Antibody Fv design against a bacterial polysaccharide biosynthesis protein

Target: MKICLVCSSGGHFFTLRSLQELWNRYDRFWVTFPAADTKFFLRTEKAYWAYYPTNRNIKNFIKNLFLAFKILQEQKPDVIISTGAGVAVPFMYMGKILRIKTIYIESLTRIETFSLSGKLAYPVVDCMLVQWPELASKYKRAIYRGQVI

Starting Fv: VH: EVQLQESGPSLVKPSQTLSLTCSVTGDSITSRIWSWIRKFPGNKLEYMGYIGGKGNTYYHPSLKSRISITRDTSKNQYYLQLNSVTTEDTATYYCARFDLEYWGQGTSVTVSS VL: DIVLTQSPATLSVTPGDSVSLSCRASQSVEDSLHWYQQKSHESPRLLIKYASTLLSGIPSRFSGSGSGTDFTLSINSVETEDFGMYFCQQSDDLPFTFGGGTKLEIK

A model of the two together, with the target as the first chain:
């Protein structure tokens, strides 16, 4: 089993690292941004750098969509897992097109409403995990199974 | 209704450990995420970190080497420890629920010799 | 860290005036921007969550607007009880950060 791990740097990266029980025993690669935290913690991992910034940037969204096609065709992962944010969206959509399983994990900070990235991912992902029962109660396809952190 | 109350010393000497307690009533601390925030002289607010319902923690990167947040579920309390304090740690300390809707009253802590 | 810049630092007004307080984020926080009031010797009081949602018990003269990077707290017809400090806070990414505050004071 091969896992594609996609996230922004900072808190999104921290959240995905906190899920190591989920991914640490499987073959995997990362797609994220080159930052102090990601460069340090991924120095022994296979990693790809996505185009940034991603919020309100249609040019980088398109570049990342093409990047997703290239990486996913090259690596052929069985599942794409993301904690967000904007960088996740092109990978979720490309994963759907390429019939790869997609999992989006909404941020702990979203108690009652999806983030923009969560809203955009919701229609296409195979599994939408949320960290609050309040959010799960509002969206039929959103699944609450406890909190990551 | 959820209520939070800070307690602890108001004066701590430099290089010592600041220890504060937050007592929570009206909800179980295992059902939510609970935070520590501080306000410096000059009205600057800083989010320090949290402890989750399962005991997992988050710490502000600038504090990570000297902060610890713990809990006692039988007392419905959670705690802040800040090691190796300096005068720059002088602030009003607040406990709050993670959504920052419910805050304690705050406790003023001065770090001075 | 996401930097929140509040302006102006101080607003001096007469009761009855209408005011707008600004908060600008260093990157988009979408709608994850919240407004607090803090009076002397009190804890912060949440007024508005998610840019525009007024909390129960907060007077309707308070309103919030904006998304992304530019946010505004408006007070229609300021009352004497409204004087104090106002902070914005983002919850889009950890660590949560606060603006430097705007002091609303009597002219």
């Amino acid at each position: 089993m091969k896992i594609c791990l996609v996230c922004s740097s900072g808190g999104h990266f921290f959240t995905l690292r906190s899920l190591q029980e989920l991914w640490n025993r499987y073959d995997r690669f990362w797609v994220t941004f080159p930052a102090a935290d990601t460069k340090f913690f991924l120095r022994t991992e296979k990693a790809y750098w996505a185009y940034y910034p991603t919020n309100r940037n249609i040019k980088n969204f398109i570049k990342n969509l093409f990047l997703a096609f290239k990486i996913l065709q090259e690596q052929k992962p069985d599942v794409i897992i993301s904690t967000g944010a904007g960088v996740a969206v092109p990978f979720m959509y490309m994963g759907k097109i390429l019939r790869i399983k997609t999992i989006y994990i909404e941020s702990l900070t979203r108690i009652e409403t999806f983030s923009l990235s969560g809203k955009l991912a919701y229609p296409v992902v195979d599994c939408m995990l949320v960290q609050w029962p309040e959010l799960a109660s509002k969206y039929k396809r959103a699944i609450y199974r406890g909190q990551v952190i | 209704e959820v209520q939070l109350q800070e307690s602890g010393p108001s004066l701590v000497k430099p290089s010592q450990t600041l220890s504060l307690t937050c007592s929570v009533t009206g909800d179980s601390i295992t059902s939510r995420i609970w935070s520590w925030i501080r306000k410096f002289p000059g009205n600057k607010l800083e989010y320090m970190g949290y402890i989750g319902g399962k005991g997992n923690t988050y710490y502000h990167p600038s504090l990570k080497s000297r902060i610890s947040i713990t809990r006692d579920t039988s007392k419905n309390q959670y705690y802040l420890q800040l090691n190796s304090v300096t005068t720059e740690d002088t602030a009003t300390y607040y406990c709050a629920r993670f959504d920052l809707e419910y805050w304690g009253q705050g406790t003023s802590v001065t770090v001075s010799s | 860290d996401i930097v929140l810049t509040q302006s102006p630092a101080t607003l001096s007004v007469t009761p009855g005036d209408s005011v707008s307080l600004s908060c600008r984020a260093s990157q988009s926080v979408e709608d994850s921007l919240h407004w607090y009031q803090q009076k002397s010797h009190e804890s912060p009081r949440l007024l508005i969550k998610y840019a525009s949602t007024l909390l129960s018990g907060i007077p309707s003269r308070f309103s919030g607007s904006g998304s992304g990077t530019d946010f505004t707290l408006s007070i229609n017809s300021v009352e004497t009880e409204d004087f104090g400090m106002y902070f914005c806070q983002q919850s889009d990414d950890l660590p949560f950060t606060f603006g430097g505050g705007t002091k609303l004071e009597i002219k």

The site centres on the target's Leu108 to Glu112 loop, flanked by Trp132 to Glu134, Gly11 to Phe14, and Ile149. Structures and outcomes here are computed, with none measured at the bench. Numbering is sequential along each chain. Antibody residues are marked heavy or light, and unmarked residues are the target's. Each mutant is compared with the template, the best design so far.

The first mutant is heavy p.Asp99Pro / light p.Asp92Phe. Heavy Asp99 in CDR-H3 grazes Ile111, and light Asp92 in CDR-L3 grazes His12 and Thr109. Predicted affinity increases, and this becomes the template. The proline rests against Ile111, while the phenylalanine only brushes His12 and Ala85. A nonpolar ring plausibly suits Ile111 better than a carboxylate, though neither edit is isolated.

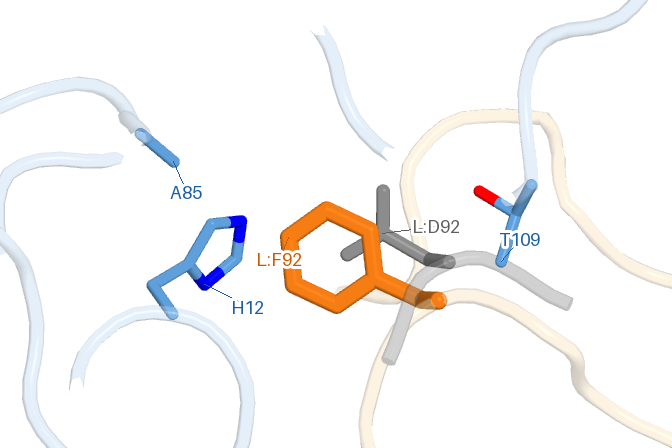
Light p.Asp92Phe near His12, Ala85 and Thr109, with the old side chain gray, the new one orange and target residues blue. Each close-up shows one of several predicted models, with close polar atoms joined by dashes; the text follows the consensus of the predictions, so the two can differ.

Heavy p.Ser31Tyr / p.Phe98Tyr replaces a CDR-H1 serine that skims Trp132 and Gln147 and a CDR-H3 ring lying against Thr109 and Trp132. Predicted affinity holds level, and the template stays. Heavy Tyr31 meets Trp132 and Pro133 and hydrogen-bonds to Glu134. Heavy Tyr98 bonds to the Thr109 backbone and trades Trp132 for Ile111. These contacts do not explain the flat result.

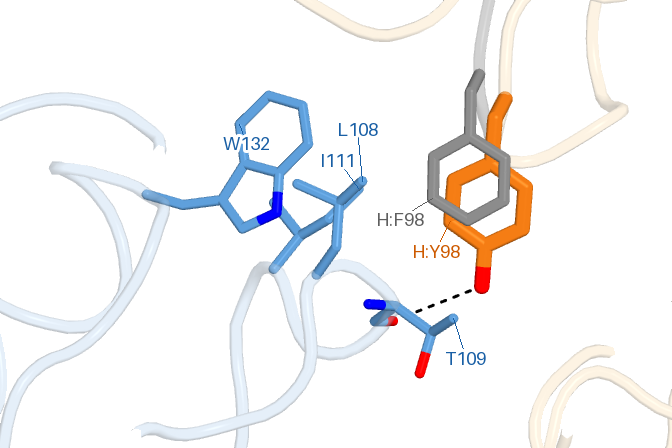
Heavy p.Phe98Tyr with Leu108, Thr109, Ile111 and Trp132.

In heavy p.Glu101Lys / light p.Phe92Asp, the glutamate has no lasting contact and the phenylalanine brushes His12 and Ala85. The prediction is essentially unchanged, so neither edit is kept. The lysine stays clear of the target and the aspartate grazes His12. Light Phe92 appears dispensable here, which points tentatively to heavy Pro99 for the earlier gain.

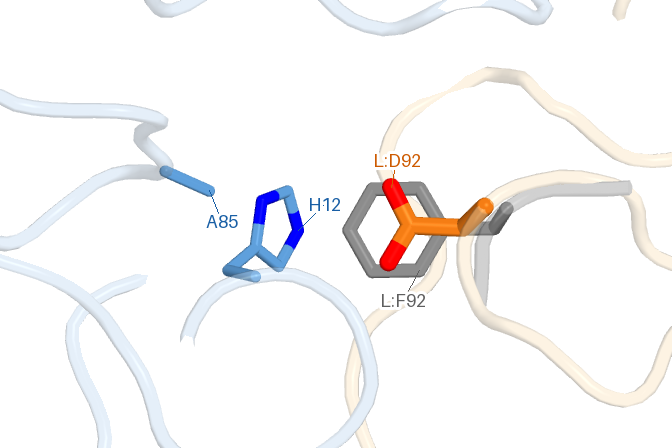
Light p.Phe92Asp beside His12 and Ala85.

Heavy p.Ile33Met / p.Pro99Asp / light p.Phe92Tyr alters the isoleucine against Leu108 and Trp132, the proline against Ile111 and the ring near His12. A large predicted loss rules it out. The Fv cannot be placed reliably, so new contacts are unknown. Giving up the proline may contribute.

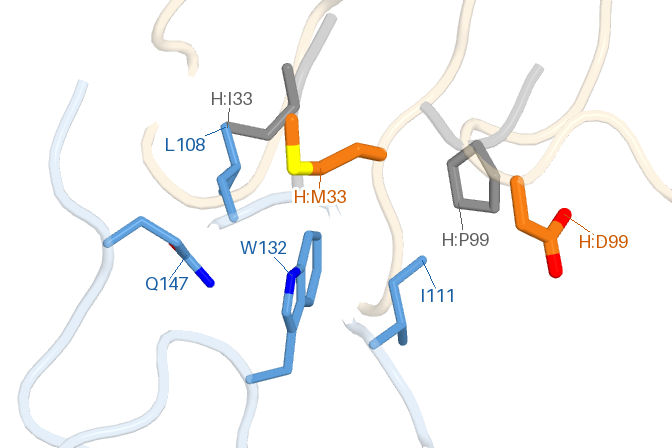
Heavy p.Ile33Met / p.Pro99Asp with Leu108, Ile111, Trp132 and Gln147.

Next is heavy p.Gly53Ser / light p.Asp31Ser / p.Phe92Ile. The glycine skims Gln147, the aspartate forms a salt bridge with Arg110, and the phenylalanine lies near His12 and Ala85. Predicted affinity decreases sharply, and the template stands. The pose is uncertain, but losing the charge partner of Arg110 is a plausible cause.

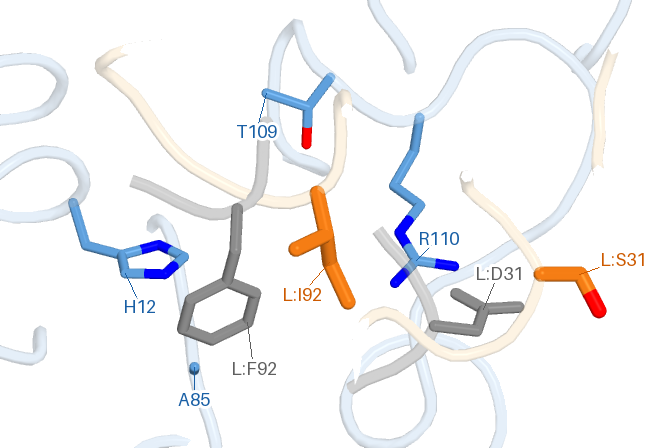
Light p.Asp31Ser / p.Phe92Ile with His12, Ala85, Thr109 and Arg110.

Heavy p.Ile33Asn / light p.Tyr50Glu / p.Asp93Leu changes the contact with Leu108 and Trp132, a tyrosine that bonds to the Thr109 backbone and leans on Arg110, and an aspartate bonded to the Gly11 backbone. The mutant is dropped with a large predicted loss and no dependable pose. Any edit could be responsible, since asparagine is polar for that greasy patch, glutamate lacks a ring and leucine's side chain cannot hydrogen-bond.

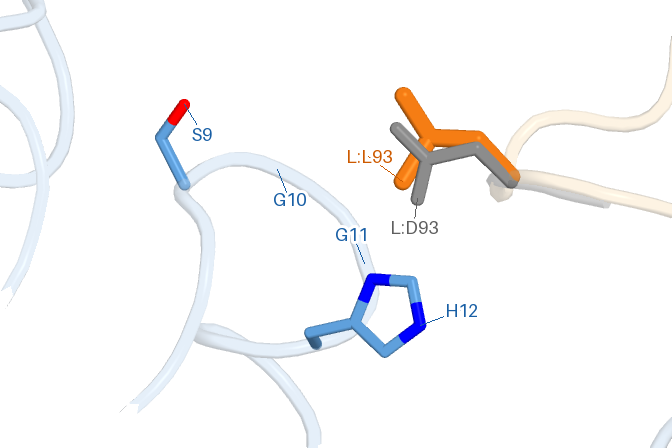
Light p.Asp93Leu, overlaid on the template's pose, near Ser9, Gly10, Gly11 and His12.

Heavy p.Ile33Phe / light p.Asp31Gly / p.Ser91Asp involves the same isoleucine, the Arg110 salt bridge and a serine that touches Thr109 and bonds to it through its backbone. Predicted affinity falls steeply, leaving the template in place. No clear pose emerges. The missing bridge, crowding at Leu108 or a buried charge beside Thr109 could each contribute.

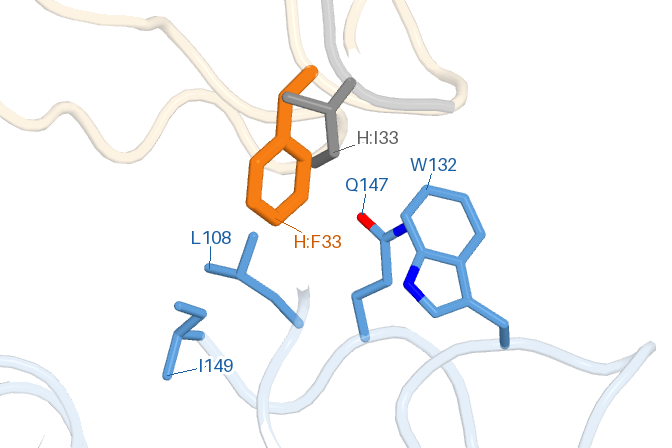
Heavy p.Ile33Phe among Leu108, Trp132, Gln147 and Ile149.

Heavy p.Gly52Phe / p.Phe98Tyr pairs a CDR-H2 glycine that makes no regular contact with the ring against Thr109 and Trp132. The result is a predicted gain and a new template. Heavy Phe52 covers Leu108, Gln147 and Val148, while heavy Tyr98 again bonds to the Thr109 backbone and meets Ile111. Since that tyrosine earlier appeared in a neutral pair, burial of nonpolar surface by heavy Phe52 is the likelier source.

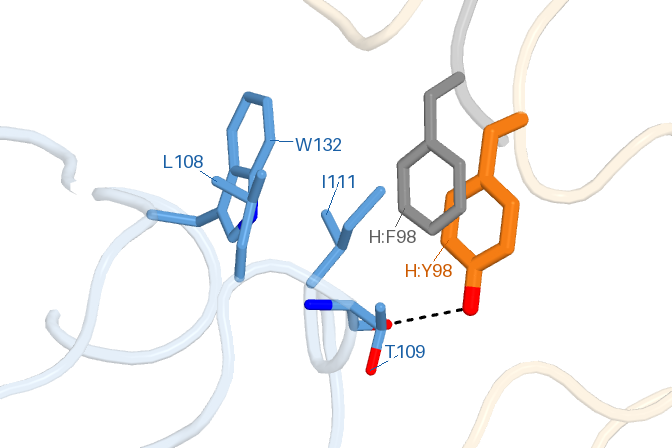
Heavy p.Phe98Tyr amid Leu108, Thr109, Ile111 and Trp132.

In heavy p.Tyr98Ser / light p.Asp93Phe / p.Leu94Ser, the tyrosine holds Thr109 and Ile111, the aspartate meets Gly10 and bonds to Gly11, and the leucine has no steady partner. Predicted affinity decreases greatly, and the edits are discarded. The placement is unreliable, perhaps because contacts on both loops are sacrificed together.

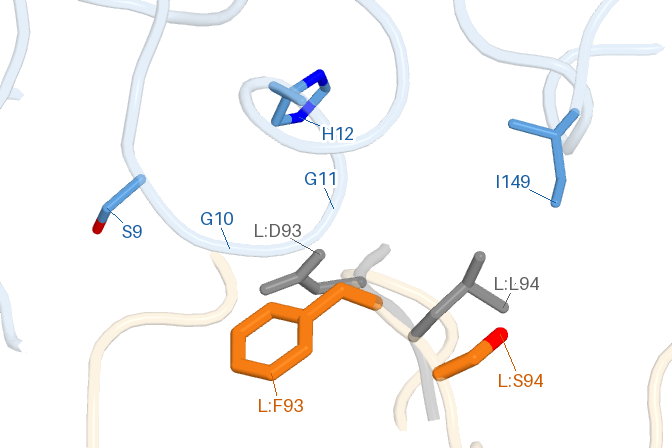
Light p.Asp93Phe / p.Leu94Ser with Ser9 to His12 and Ile149.

Heavy p.Arg32Phe / light p.Glu30Met replaces an arginine that touches Ile111 and pairs with Glu134, and a glutamate bonded to Ser117 and the Leu116 backbone. A large predicted loss follows, and the template is retained. The Fv finds no settled position, probably because nonpolar side chains cannot reproduce those polar links.

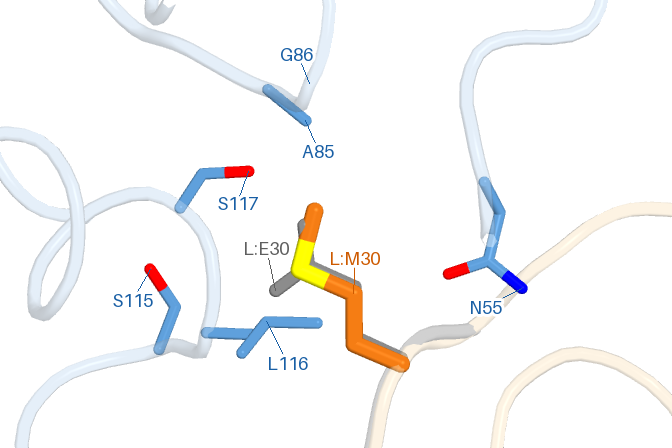
Light p.Glu30Met, overlaid on the template's pose, near Asn55, Ser115, Leu116 and Ser117.

Heavy p.Ser31Tyr / p.Ile33Met edits the serine skimming Trp132 and the isoleucine against Leu108 and Trp132. Predicted affinity is about the same, and neither is adopted. The tyrosine lies along Trp132 to Glu134, bonding to the latter, and methionine keeps isoleucine's partners. Heavy position 33 thus seems to tolerate another aliphatic side chain.

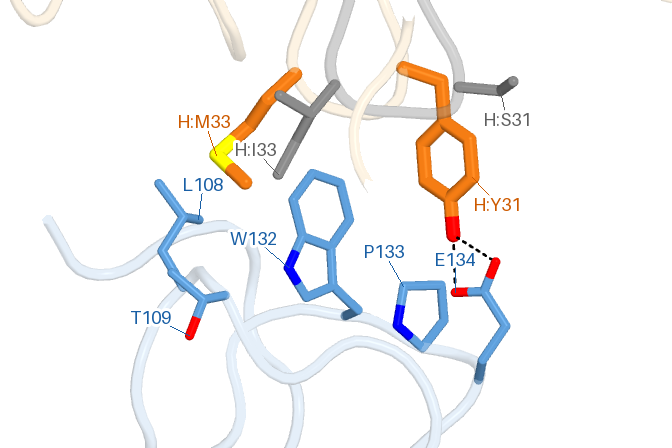
Heavy p.Ser31Tyr / p.Ile33Met with Leu108, Trp132, Pro133 and Glu134.

Heavy p.Tyr98Ser / light p.Ser32Thr / p.Tyr50Asn changes both tyrosines bonded to the Thr109 backbone and a serine bonded to Arg110. Predicted affinity decreases markedly, so the template remains. Light Thr32 and Asn50 both bond to Arg110, but heavy Ser98 merely grazes Ile111. Those bonds apparently cannot replace the rings and their hold on Thr109.

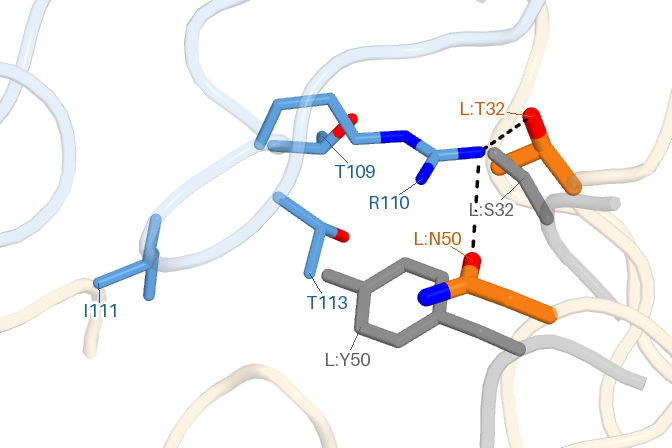
Light p.Ser32Thr / p.Tyr50Asn with Thr109, Arg110, Ile111 and Thr113.

Heavy p.Phe52Gly / p.Tyr98Gly removes the rings against Leu108, Gln147 and Val148 and against Thr109 and Ile111. The predicted loss is large, and the mutant is set aside. Heavy Gly52 just reaches Ile149, heavy Gly98 loses steady contact, and neighbouring contacts rearrange. Earlier templates managed with heavy Gly52, so emptying heavy position 98 probably matters considerably.

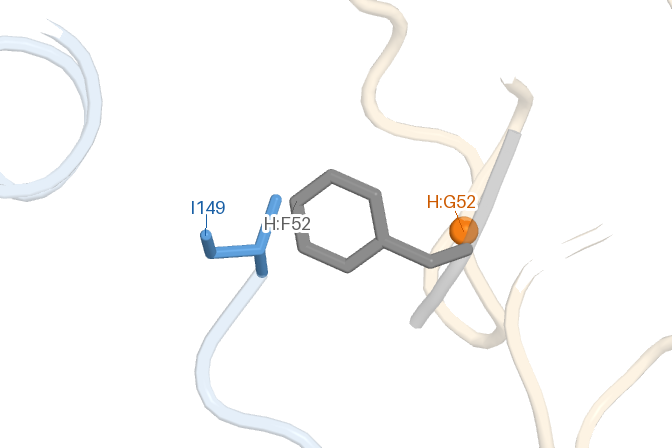
Heavy p.Phe52Gly near Ile149, with the template laid onto the mutant's pose.

With heavy p.Ser31Leu / p.Tyr98Asp, the residues replaced are the serine near Trp132 and the tyrosine on Thr109 and Ile111. Predicted affinity drops heavily, and the template stays. No trustworthy pose results. A short, charged side chain likely makes a poor substitute for the ring beside Ile111.

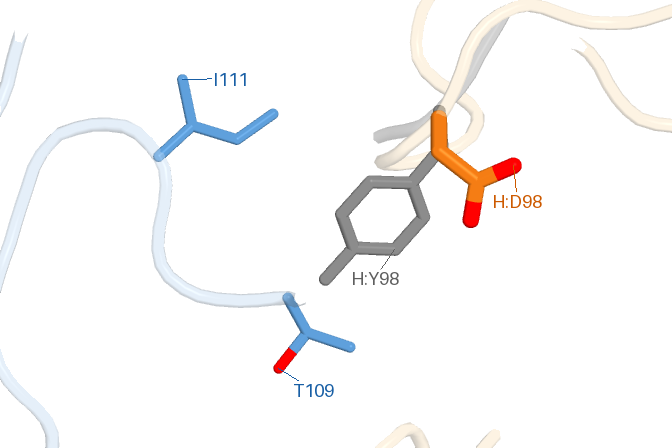
Heavy p.Tyr98Asp beside Thr109 and Ile111.

Heavy p.Ser31Tyr / light p.Pro95Leu / p.Phe96Leu combines the serine near Trp132 with a CDR-L3 proline that makes no contact and a phenylalanine against Thr109. A large predicted gain makes this the template. Heavy Tyr31 repeats its contacts with Trp132 to Glu134, light Leu95 stays off the target, and light Leu96 only brushes Thr109. Light Leu94 now reaches Gly11 and Phe14, and heavy Tyr58 meets Phe14, although heavy Tyr50 leaves Leu108. Because heavy Tyr31 previously came with no net change, a reshaped CDR-L3 may be responsible, but no edit is isolated.

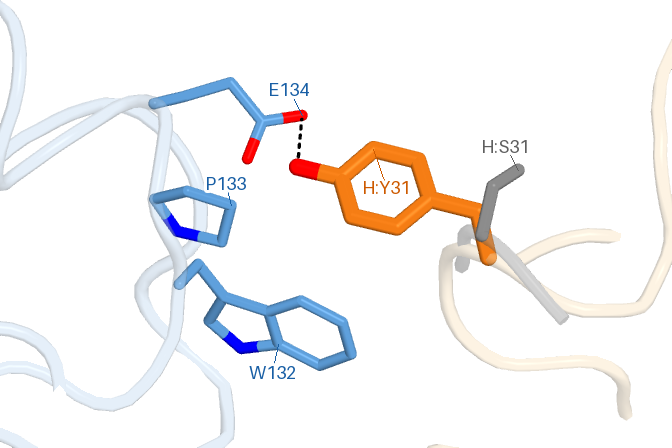
Heavy p.Ser31Tyr with Trp132, Pro133 and Glu134.

Light p.Gln27His / p.Leu96Thr changes a CDR-L1 glutamine with no lasting contact and the leucine brushing Thr109. Predicted affinity decreases, and the edits are not kept. Neither new residue engages the target steadily, though light Ser28 gains a bond to Asn55. The contacts explain little, but leucine may support the loop better than threonine.

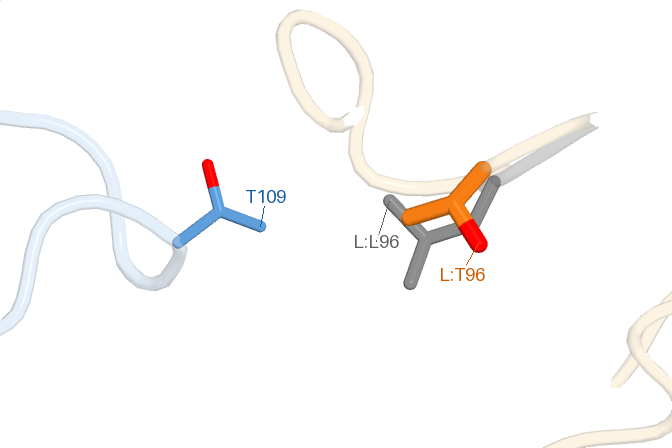
Light p.Leu96Thr near Thr109.

Heavy p.Tyr98Pro / light p.Phe92Val replaces the tyrosine on Thr109 and Ile111 and a ring now seated against His12 and Ala85. The template survives, as the predicted loss is large. Proline only grazes Ile111, and valine His12. Heavy Tyr31 also loses Trp132, and light Glu30 its bonds to Leu116 and Ser117, suggesting that the smaller side chains loosen the wider interface.

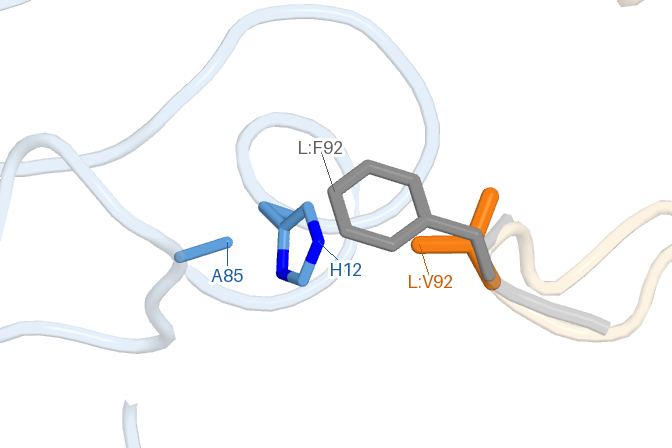
Light p.Phe92Val beside His12 and Ala85.

The best design carries heavy p.Ser31Tyr / p.Gly52Phe / p.Phe98Tyr / p.Asp99Pro / light p.Asp92Phe / p.Pro95Leu / p.Phe96Leu. It has a confidently modelled interface and a large predicted gain over the start.

Final Fv: VH: EVQLQESGPSLVKPSQTLSLTCSVTGDSITYRIWSWIRKFPGNKLEYMGYIFGKGNTYYHPSLKSRISITRDTSKNQYYLQLNSVTTEDTATYYCARYPLEYWGQGTSVTVSS VL: DIVLTQSPATLSVTPGDSVSLSCRASQSVEDSLHWYQQKSHESPRLLIKYASTLLSGIPSRFSGSGSGTDFTLSINSVETEDFGMYFCQQSFDLLLTFGGGTKLEIK

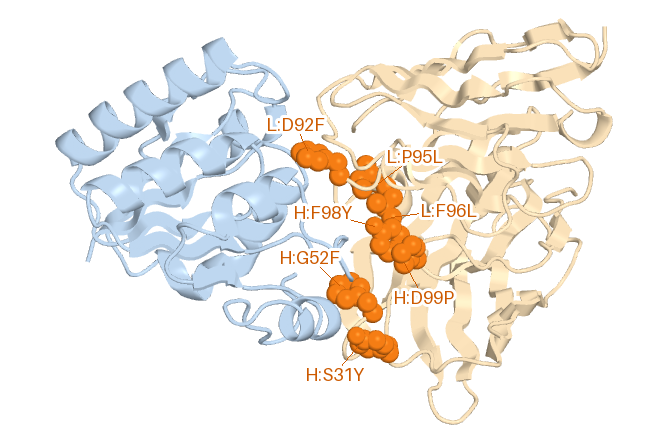
The final complex, with the target pale blue, the Fv pale orange and side chains that differ from the start as orange spheres.

The predictions favor an aromatic ring at heavy 98 against Thr109, aliphatic bulk at heavy 33 against Leu108 and Trp132, and phenylalanine at heavy 52 over Leu108. Heavy Pro99 and Tyr31 and light Leu95 and Leu96 belong to improving combinations, with individual shares uncertain. Around this core, the predictions favor keeping heavy Arg32 for Glu112 and Glu134, light Asp31 and Tyr50 for Arg110, light Glu30 for Leu116 and Ser117, and light Asp93 for Gly11. They argue against small or charged residues at heavy 98 and against stripping those polar partners, although every such loss comes from combined edits.